Biochemist: The starting design is an antibody Fv against a bacterial SCP2 sterol-binding domain-containing protein.

Target: MTMEEIRADMAEKAAGIDPLGKTLAFYLDDEILLIDGTGDANVVSVATGQAIEPECSVTMSLDTFGQLGRKEIKPFMAVASGKIKVKGDLSIAAKLKKLT

Starting design: VH: QVQLVQSGAEVKKPGASVKVSCKASGYTFTRYAIHWVRQAPGQGLEWMGYIVPSRGTTKYNEKFKGKATMTSDTSASTAYMELSSLRSDDTAVYYCARATYRNNDIFDYWGQGTTVTVSS VL: DIVMTQSPSTLSASVGDRVTITCKASQSVFTYLAWYQQKPGKAPKLLISDASTLQSGVPSRFSGSGSGTEFTLTISSLQPDDFATYFCQQNYLNPVTFGQGTKLEIK

The two are predicted to dock like this:
Amino acid sequence: MTMEEIRADMAEKAAGIDPLGKTLAFYLDDEILLIDGTGDANVVSVATGQAIEPECSVTMSLDTFGQLGRKEIKPFMAVASGKIKVKGDLSIAAKLKKLT
Amino acid sequence: QVQLVQSGAEVKKPGASVKVSCKASGYTFTRYAIHWVRQAPGQGLEWMGYIVPSRGTTKYNEKFKGKATMTSDTSASTAYMELSSLRSDDTAVYYCARATYRNNDIFDYWGQGTTVTVSS
Amino acid sequence: DIVMTQSPSTLSASVGDRVTITCKASQSVFTYLAWYQQKPGKAPKLLISDASTLQSGVPSRFSGSGSGTEFTLTISSLQPDDFATYFCQQNYLNPVTFGQGTKLEIK
């Protein structure tokens, strides 16, 4: 699954939920998937800059992200096993299952 | 100040190749993708693909696979696009453009363009 | 590929006029729509991202709106510097694609 496919899928899912009110970043290997929920809609993009200061970040491998999308692992179990690292505002992270 | 400076205009015959350069300055070159966009005479803009210099990874619009080859030289902060087997319908202005900081798919800084003319 | 269709192809207007340029997508692109301005012999300049977000340094007379399949670029009071060709660009799916352009000419 390519970063473009991931971004487009996330963009569709994020359009189906209320604006987050804050910024969520997924660090997927060396790639950054940004969800800007600060406006009237959630805007999903691949970010290439290094100075992103998100209120919440989720770090995992691209492989782990694919497994979440295919329902092969559950978010809670992935966090508990160390496959997913969450930092910052955890109330935003609770929406992870709606975005994967 | 972010700046992208492209190589000069080229006149080529069908079957030849051309390599266009795009020298970046004013930002950290290795992290931002450089895209290539062409504009044929009297026509709109057409996305060709990008390179991420830090990784050397590329993505091509399928239309240009086999036609365009994108490379970079991080020590020179320069991106390159080579067009092979030129035909008259490859005549266009070719732009390099930098992706925005937060979105790899929109472009905030552009080179001045390089006109490539292919004629027999 | 997602086809972006602009209307009108050419628009004649006078300084001070309010002008509206329309961009239509062949399928929903949600709000993943940008607008660029291009003057003759120059590279495009990014004006608006995410359908309505004005880029830094772009005059406030420019505004964008729309979502899904229909989008508009509005210039509230046309200035001499605004005579140019305008392109919309979707960035929802690769390949990213541009509208054919709208040429804004002095009347």
């Amino acid at each position: 699954m390519t970063m473009e496919e991931i971004r487009a899928d996330m963009a569709e899912k994020a359009a189906g939920i209320d604006p987050l009110g804050k910024t969520l970043a997924f660090y997927l290997d060396d790639e950054i998937l940004l969800i800007d929920g600060t406006g009237d809609a959630n805007v999903v993009s691949v970010a290439t800059g290094q100075a992103i200061e998100p209120e919440c970040s989720v770090t995992m491998s691209l492989d782990t992200f694919g497994q979440l999308g295919r329902k092969e692992i559950k978010p809670f179990m992935a966090v508990a096993s160390g496959k997913i690292k969450v930092k910052g505002d955890l109330s935003i992270a609770a929406k992870l299952k709606k975005l994967t | 100040q972010v700046q992208l400076v492209q190589s000069g205009a080229e006149v080529k015959k069908p079957g030849a190749s051309v390599k266009v350069s795009c020298k970046a300055s004013g930002y950290t070159f290795t992290r931002y993708a450089i895209h290539w966009v062409r504009q044929a005479p009297g026509q709109g803009l057409e996305w060709m693909g990008y390179i991420v210099p830090s990784r050397g990874t590329t993505k091509y619009n399928e239309k240009f696979k086999g036609k365009a080859t994108m490379t970079s030289d991080t020590s020179a902060s320069t991106a390159y696009m080579e067009l092979s087997s030129l035909r008259s319908d490859d005549t266009a202005v070719y732009y390099c453009a930098r992706a925005t900081y937060r979105n790899n798919d929109i472009f905030d800084y552009w080179g001045q363009g390089t006109t490539v003319t292919v004629s027999s | 590929d997602i086809v972006m269709t602009q209307s009108p192809s050419t628009l004649s207007a006078s300084v001070g006029d309010r002008v509206t340029i329309t961009c239509k997508a062949s399928q929903s692109v949600f709000t993943y729509l940008a607008w660029y301005q291009q003057k003759p012999g120059k590279a495009p300049k990014l004006l608006i991202s995410d359908a309505s977000t004005l880029q830094s340094g772009v005059p406030s007379r420019f505004s964008g709106s729309g979502s899904g399949t229909e989008f508009t670029l509005t210039i509230s009071s046309l200035q001499p510097d605004d005579f140019a060709t305008y392109f919309c660009q979707q960035n929802y799916l690769n390949p990213v694609t541009f509208g054919q352009g709208t040429k804004l000419e002095i009347k």

How does it sit?

Structural biologist: All structures and binding changes here are computed by a structure prediction model, not measured. Numbering runs sequentially along each chain. In heavy-chain CDR-H3, Tyr101 meets target Ala51, while Arg102, Asn103 and Asn104 line the target strand at Ser45 and Val46. Heavy-chain Arg55 forms a salt bridge with target Glu31. Light-chain Phe30, Tyr32, Tyr92 and Asn94 cover the target helix from Glu4 to Ala15, and light-chain Tyr32 and Asp50 touch target Val43.

Biochemist: How would heavy-chain Arg102Ser change the interaction?

Structural biologist: It is predicted to weaken it. The arginine rests against target Leu34 and makes a backbone hydrogen bond with Ser45. The variant has no reliable placement, but serine is plausibly too short to cover that leucine. The starting design remains our reference.

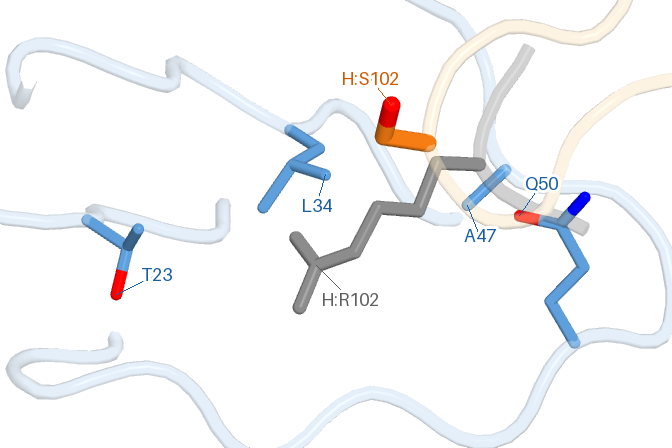
Heavy-chain Arg102Ser, with the old side chain gray, the new one orange, and target Thr23, Leu34, Ala47 and Gln50 blue. Dashes in these pictures mark polar contacts in a single prediction; a bond that most other predictions lack is treated as absent in the text.

Biochemist: Would I regret ordering heavy-chain Asn103Leu?

Structural biologist: Probably; predicted binding gets worse. The asparagine lies against target Ser45. Where leucine would sit is uncertain, though a hydrophobic side chain may suit that small polar neighbour poorly.

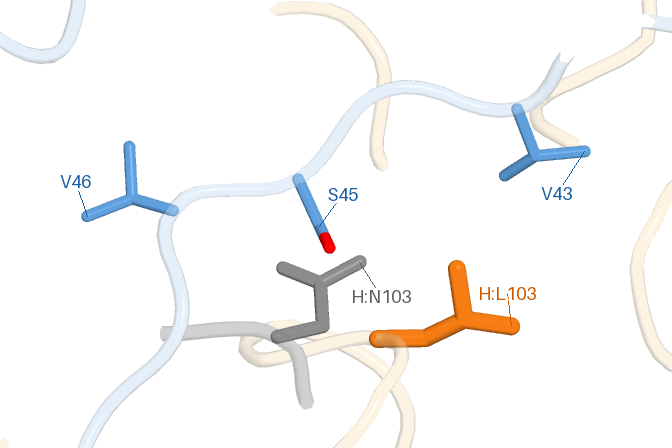
Heavy-chain Asn103Leu beside target Val43, Ser45 and Val46.

Biochemist: In which direction does heavy-chain Ala33Gly push binding?

Structural biologist: Upward, in the prediction. This CDR-H1 position only grazes target Thr48 with either residue, so the contacts don't explain the gain. Removing the methyl group might let nearby loops settle. The Gly33 variant becomes the reference.

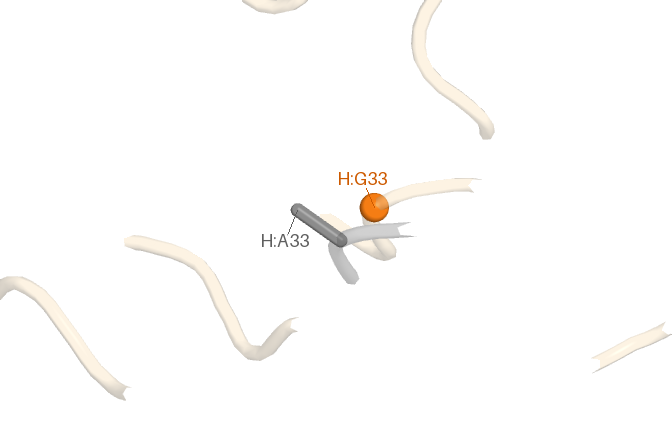
Heavy-chain Ala33Gly, with no target residue close enough to be drawn.

Biochemist: Suppose heavy-chain Ala99Thr were introduced. What would happen?

Structural biologist: Binding is expected to weaken sharply. This alanine at the base of CDR-H3 just brushes target Thr48. The variant can't be placed confidently; my inference is that a branched side chain crowds the loop's base.

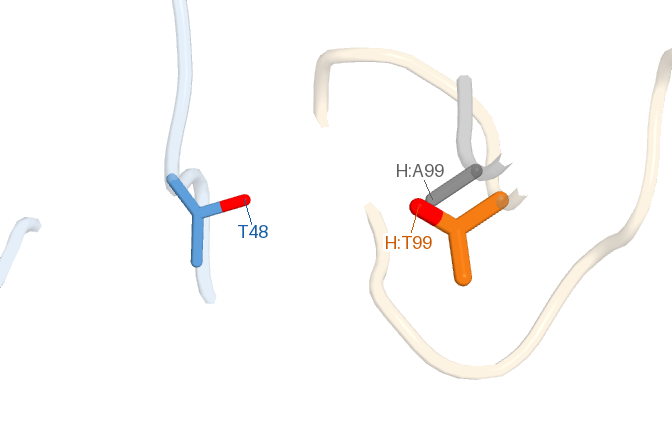
Heavy-chain Ala99Thr near target Thr48.

Biochemist: Does heavy-chain Asn103Ser favour binding or disfavour it?

Structural biologist: It strongly disfavours it in the model, and no dependable pose emerges. Serine is still polar, so polarity alone seems insufficient beside target Ser45. The length and shape of asparagine's amide may matter too.

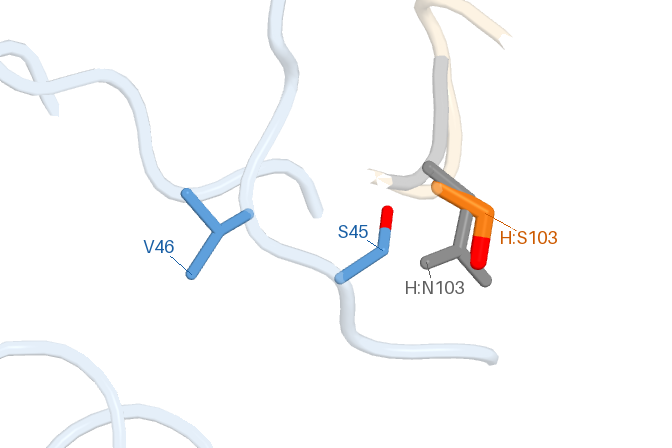
Heavy-chain Asn103Ser laid onto the reference pose, with target Ser45 and Val46.

Biochemist: I need a binder at least as good as the reference. Does light-chain Leu93Tyr clear that bar?

Structural biologist: No, its predicted binding falls far short. The CDR-L3 leucine skims target Glu4, Arg7 and Ala8. The variant's geometry is unresolved, but there may be too little room for an aromatic ring against the helix.

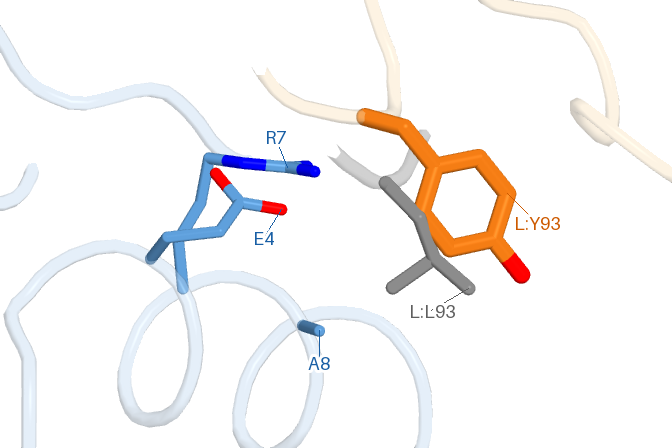
Light-chain Leu93Tyr beside target Glu4, Arg7 and Ala8.

Biochemist: How would heavy-chain Asn104Leu affect the interaction?

Structural biologist: It would weaken it greatly, by the prediction. The asparagine touches target Thr48, and its backbone hydrogen-bonds to the backbone of target Val46. Leucine could in principle make that bond, so perhaps the asparagine side chain helps shape the loop. Without a trustworthy pose, that remains a guess.

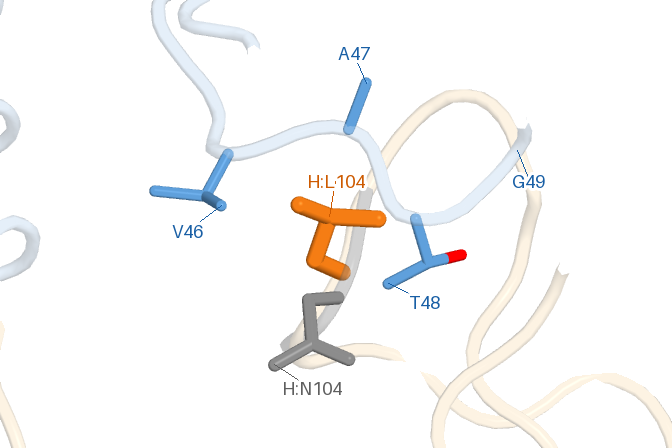
Heavy-chain Asn104Leu laid onto the reference pose, with target Val46, Ala47, Thr48 and Gly49.

Biochemist: Is heavy-chain Arg31Lys something I'd regret ordering?

Structural biologist: Not really; computed binding is about the same. Both long, positive side chains lean on target Gln50 from CDR-H1. The lysine variant adds a backbone hydrogen bond with target Thr48 and regains the bridge from heavy-chain Arg55 to target Glu31, which the reference lacks. These bring no clear benefit, and Arg31 stays.

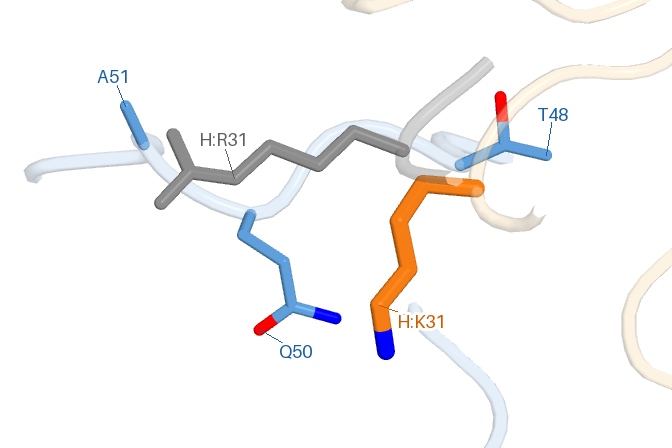
Heavy-chain Arg31Lys with target Thr48, Gln50 and Ala51.

Biochemist: Which way does heavy-chain Asn103Leu push binding with heavy-chain Gly33 in place?

Structural biologist: Steeply downward in the model. The reference asparagine still meets target Ser45, and the leucine variant again has no convincing placement. The glycine doesn't appear to make this swap tolerable.

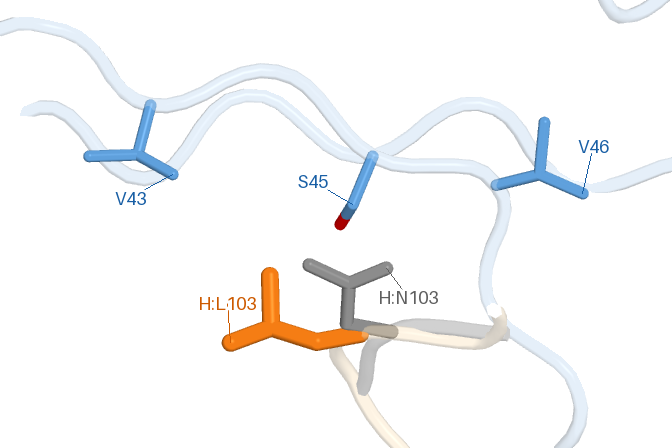
Heavy-chain Asn103Leu laid onto the reference pose, with target Val43, Ser45 and Val46.

Biochemist: Suppose the binder carried light-chain Asn94Lys. What then?

Structural biologist: Binding is predicted to improve. The CDR-L3 asparagine simply rests against target Glu4, whereas lysine forms a salt bridge with it. A positive charge suits this acidic spot on the helix, which probably explains the gain. The bridge from heavy-chain Arg55 to target Glu31 also returns, although it did so with heavy-chain Arg31Lys to little effect. Light-chain Lys94 joins heavy-chain Gly33 in the reference.

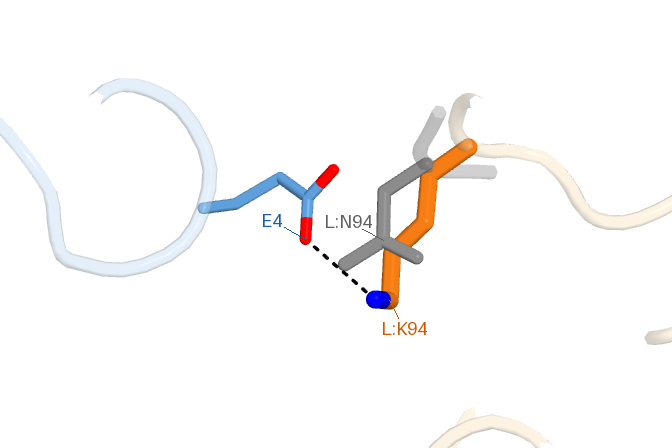
Light-chain Asn94Lys beside target Glu4.

Biochemist: Does light-chain Tyr92Ser help binding or hinder it?

Structural biologist: It hinders predicted binding badly. This CDR-L3 tyrosine makes a backbone hydrogen bond with target Arg7, which alone doesn't explain a need for the ring. The variant's pose is uncertain, but the ring may brace the loop against the helix.

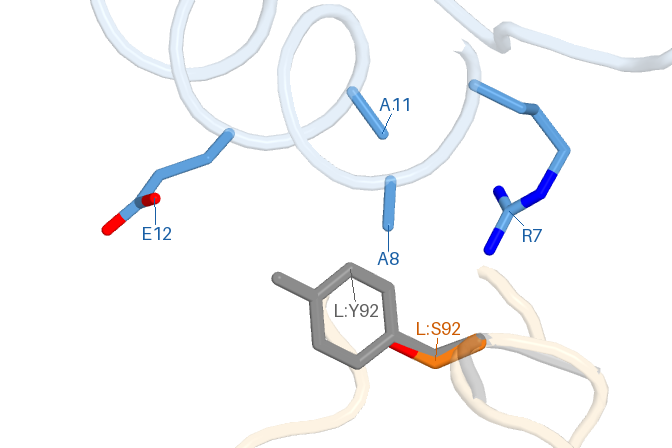
Light-chain Tyr92Ser laid onto the reference pose, with target Arg7, Ala8, Ala11 and Glu12.

Biochemist: Does heavy-chain Gly33Phe at least match the reference?

Structural biologist: No, it is predicted to fall short. Phenylalanine presses against target Thr48, which glycine hardly reaches, and heavy-chain Asn104 gains contact with target Val46. More contact evidently isn't enough. Since glycine also beats alanine, I infer that bulk here disturbs how the loops fit around Thr48.

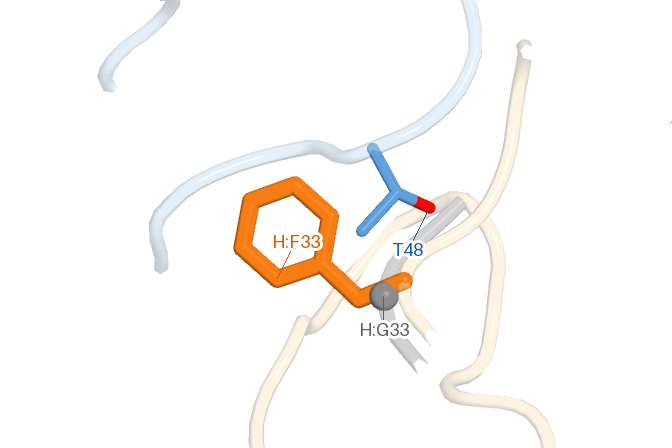
Heavy-chain Gly33Phe near target Thr48.

Biochemist: How would heavy-chain Asn103Asp change things?

Structural biologist: Modelled binding would be much weaker. Aspartate has nearly the same shape and still lies against target Ser45, so packing doesn't account for it. The likely cost is exchanging a neutral amide, able to donate hydrogen bonds, for a negative charge on a target face that includes Asp36.

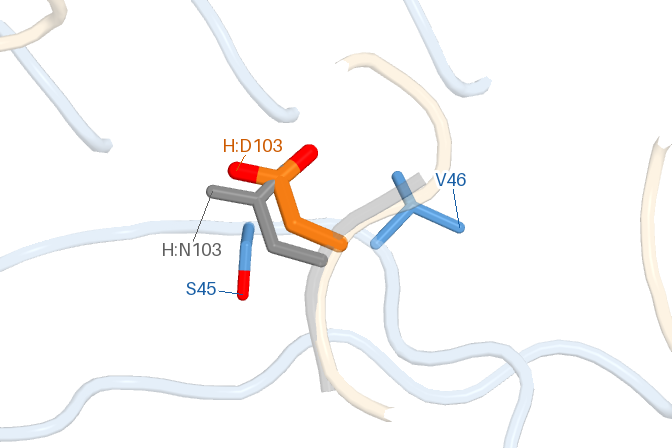
Heavy-chain Asn103Asp with target Ser45 and Val46.

Biochemist: Would I regret heavy-chain Asn103Arg?

Structural biologist: Probably; binding is expected to worsen. Arginine trades target Ser45 for contact with Val43 and a salt bridge with Asp36. Heavy-chain Asn104 gains packing against target Val46 but loses their backbone hydrogen bond, and heavy-chain Arg31 loses a backbone bond that this reference makes with target Thr48. Accommodating the long side chain seems to cost more than the bridge repays.

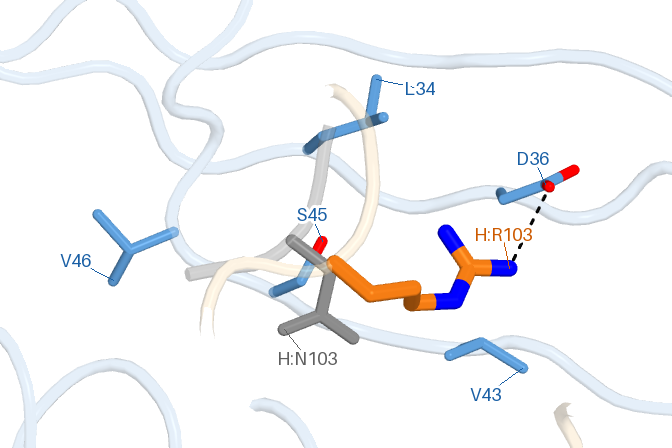
Heavy-chain Asn103Arg among target Leu34, Asp36, Val43, Ser45 and Val46.

Biochemist: In which direction does light-chain Tyr32Phe move binding?

Structural biologist: Far downward, as computed. This CDR-L1 tyrosine spans helix and strand, touching target Ala11, Val43 and Val44 and hydrogen-bonding to the Val44 backbone. The variant has no reliable pose, but phenylalanine lacks only the hydroxyl, which points to that bond as an anchor.

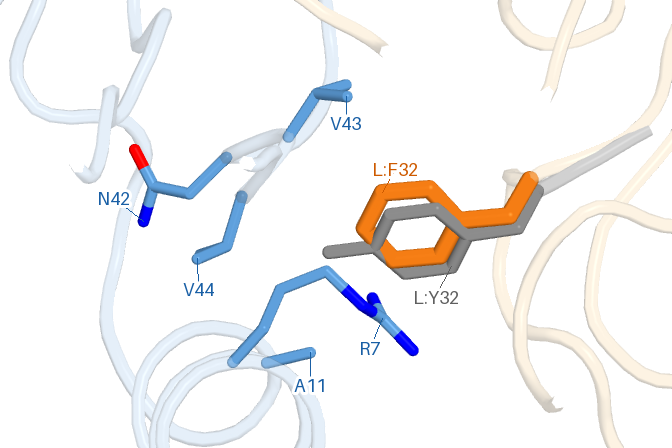
Light-chain Tyr32Phe laid onto the reference pose, with target Arg7, Ala11, Asn42, Val43 and Val44.

Biochemist: Suppose heavy-chain Asn103Met went in. What would binding do?

Structural biologist: It is predicted to drop heavily, with the variant's placement left in doubt. Methionine is flexible, but offers no amide beside target Ser45. Together with the leucine, serine, aspartate and arginine trials, this suggests the site prefers a compact, neutral amide.

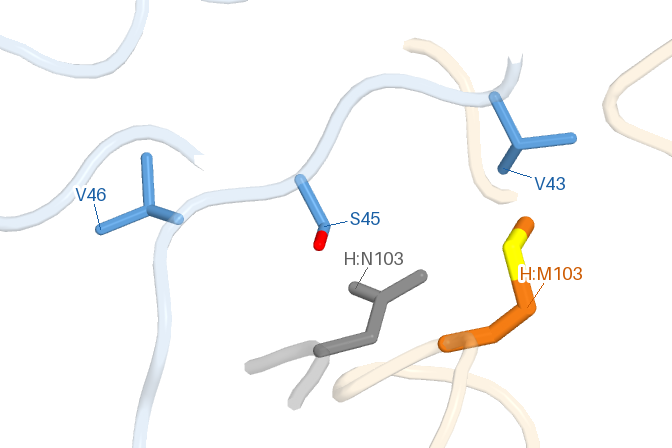
Heavy-chain Asn103Met beside target Val43, Ser45 and Val46.

Biochemist: Does heavy-chain Asp105Gln favour binding or disfavour it?

Structural biologist: It greatly disfavours it in the prediction. The CDR-H3 aspartate has only a glancing contact with target Arg7, and the variant can't be positioned with confidence, so contacts explain little. The negative charge might attract that arginine or stabilise the loop.

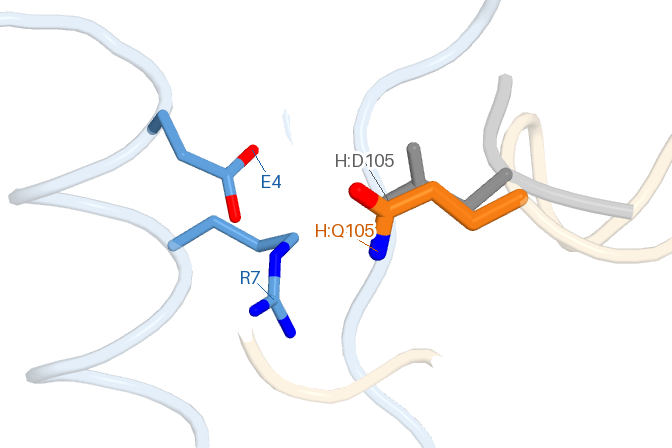
Heavy-chain Asp105Gln near target Glu4 and Arg7.

Biochemist: Does heavy-chain Tyr101Glu meet the bar the reference sets?

Structural biologist: Yes, and its predicted binding surpasses it. In the reference, the tyrosine touches target Gly49 and Ile52, with a backbone-to-backbone hydrogen bond to Gly49. Glutamate gives up Ile52, keeps both Gly49 interactions and adds a backbone bond with target Thr48. The gain may therefore owe more to main-chain fit than to charge. This edit is kept.

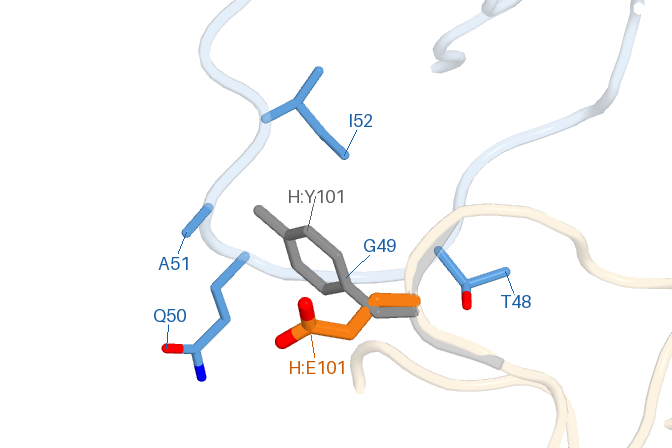
Heavy-chain Tyr101Glu with target Thr48, Gly49, Gln50, Ala51 and Ile52.

Biochemist: Which design is best overall?

Structural biologist: The one with heavy-chain Ala33Gly + heavy-chain Tyr101Glu + light-chain Asn94Lys. Its interface is confidently modelled, and its predicted binding is far better than the starting design's.

Final design: VH: QVQLVQSGAEVKKPGASVKVSCKASGYTFTRYGIHWVRQAPGQGLEWMGYIVPSRGTTKYNEKFKGKATMTSDTSASTAYMELSSLRSDDTAVYYCARATERNNDIFDYWGQGTTVTVSS VL: DIVMTQSPSTLSASVGDRVTITCKASQSVFTYLAWYQQKPGKAPKLLISDASTLQSGVPSRFSGSGSGTEFTLTISSLQPDDFATYFCQQNYLKPVTFGQGTKLEIK

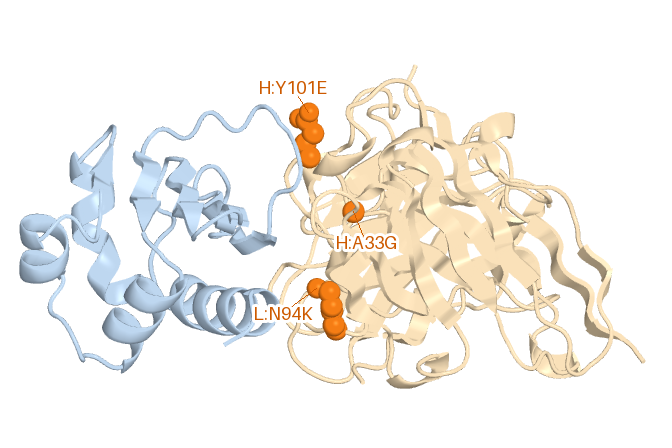
The whole final complex, with the target pale blue, the binder pale orange and side chains that differ from the start as orange spheres.

Biochemist: So what does this target want from a binder?

Structural biologist: The predictions favour a CDR-H3 that follows target Ser45 to Gly49 through backbone hydrogen bonds. On the heavy chain, that goes with glutamate over tyrosine at 101, a long arginine at 102 against target Leu34, asparagines at 103 and 104, and aspartate at 105. Heavy-chain positions near target Thr48 do best small, with glycine at 33 and alanine at 99, while 31 accepts arginine or lysine.

On the light chain, they favour the Tyr32 hydroxyl reaching the target Val44 backbone, tyrosine at 92, leucine over a bulkier ring at 93, and a positive lysine at 94 facing target Glu4. They argue against adding bulk near target Thr48, making the CDR-H3 asparagines hydrophobic, or gaining a salt bridge at the expense of backbone pairing.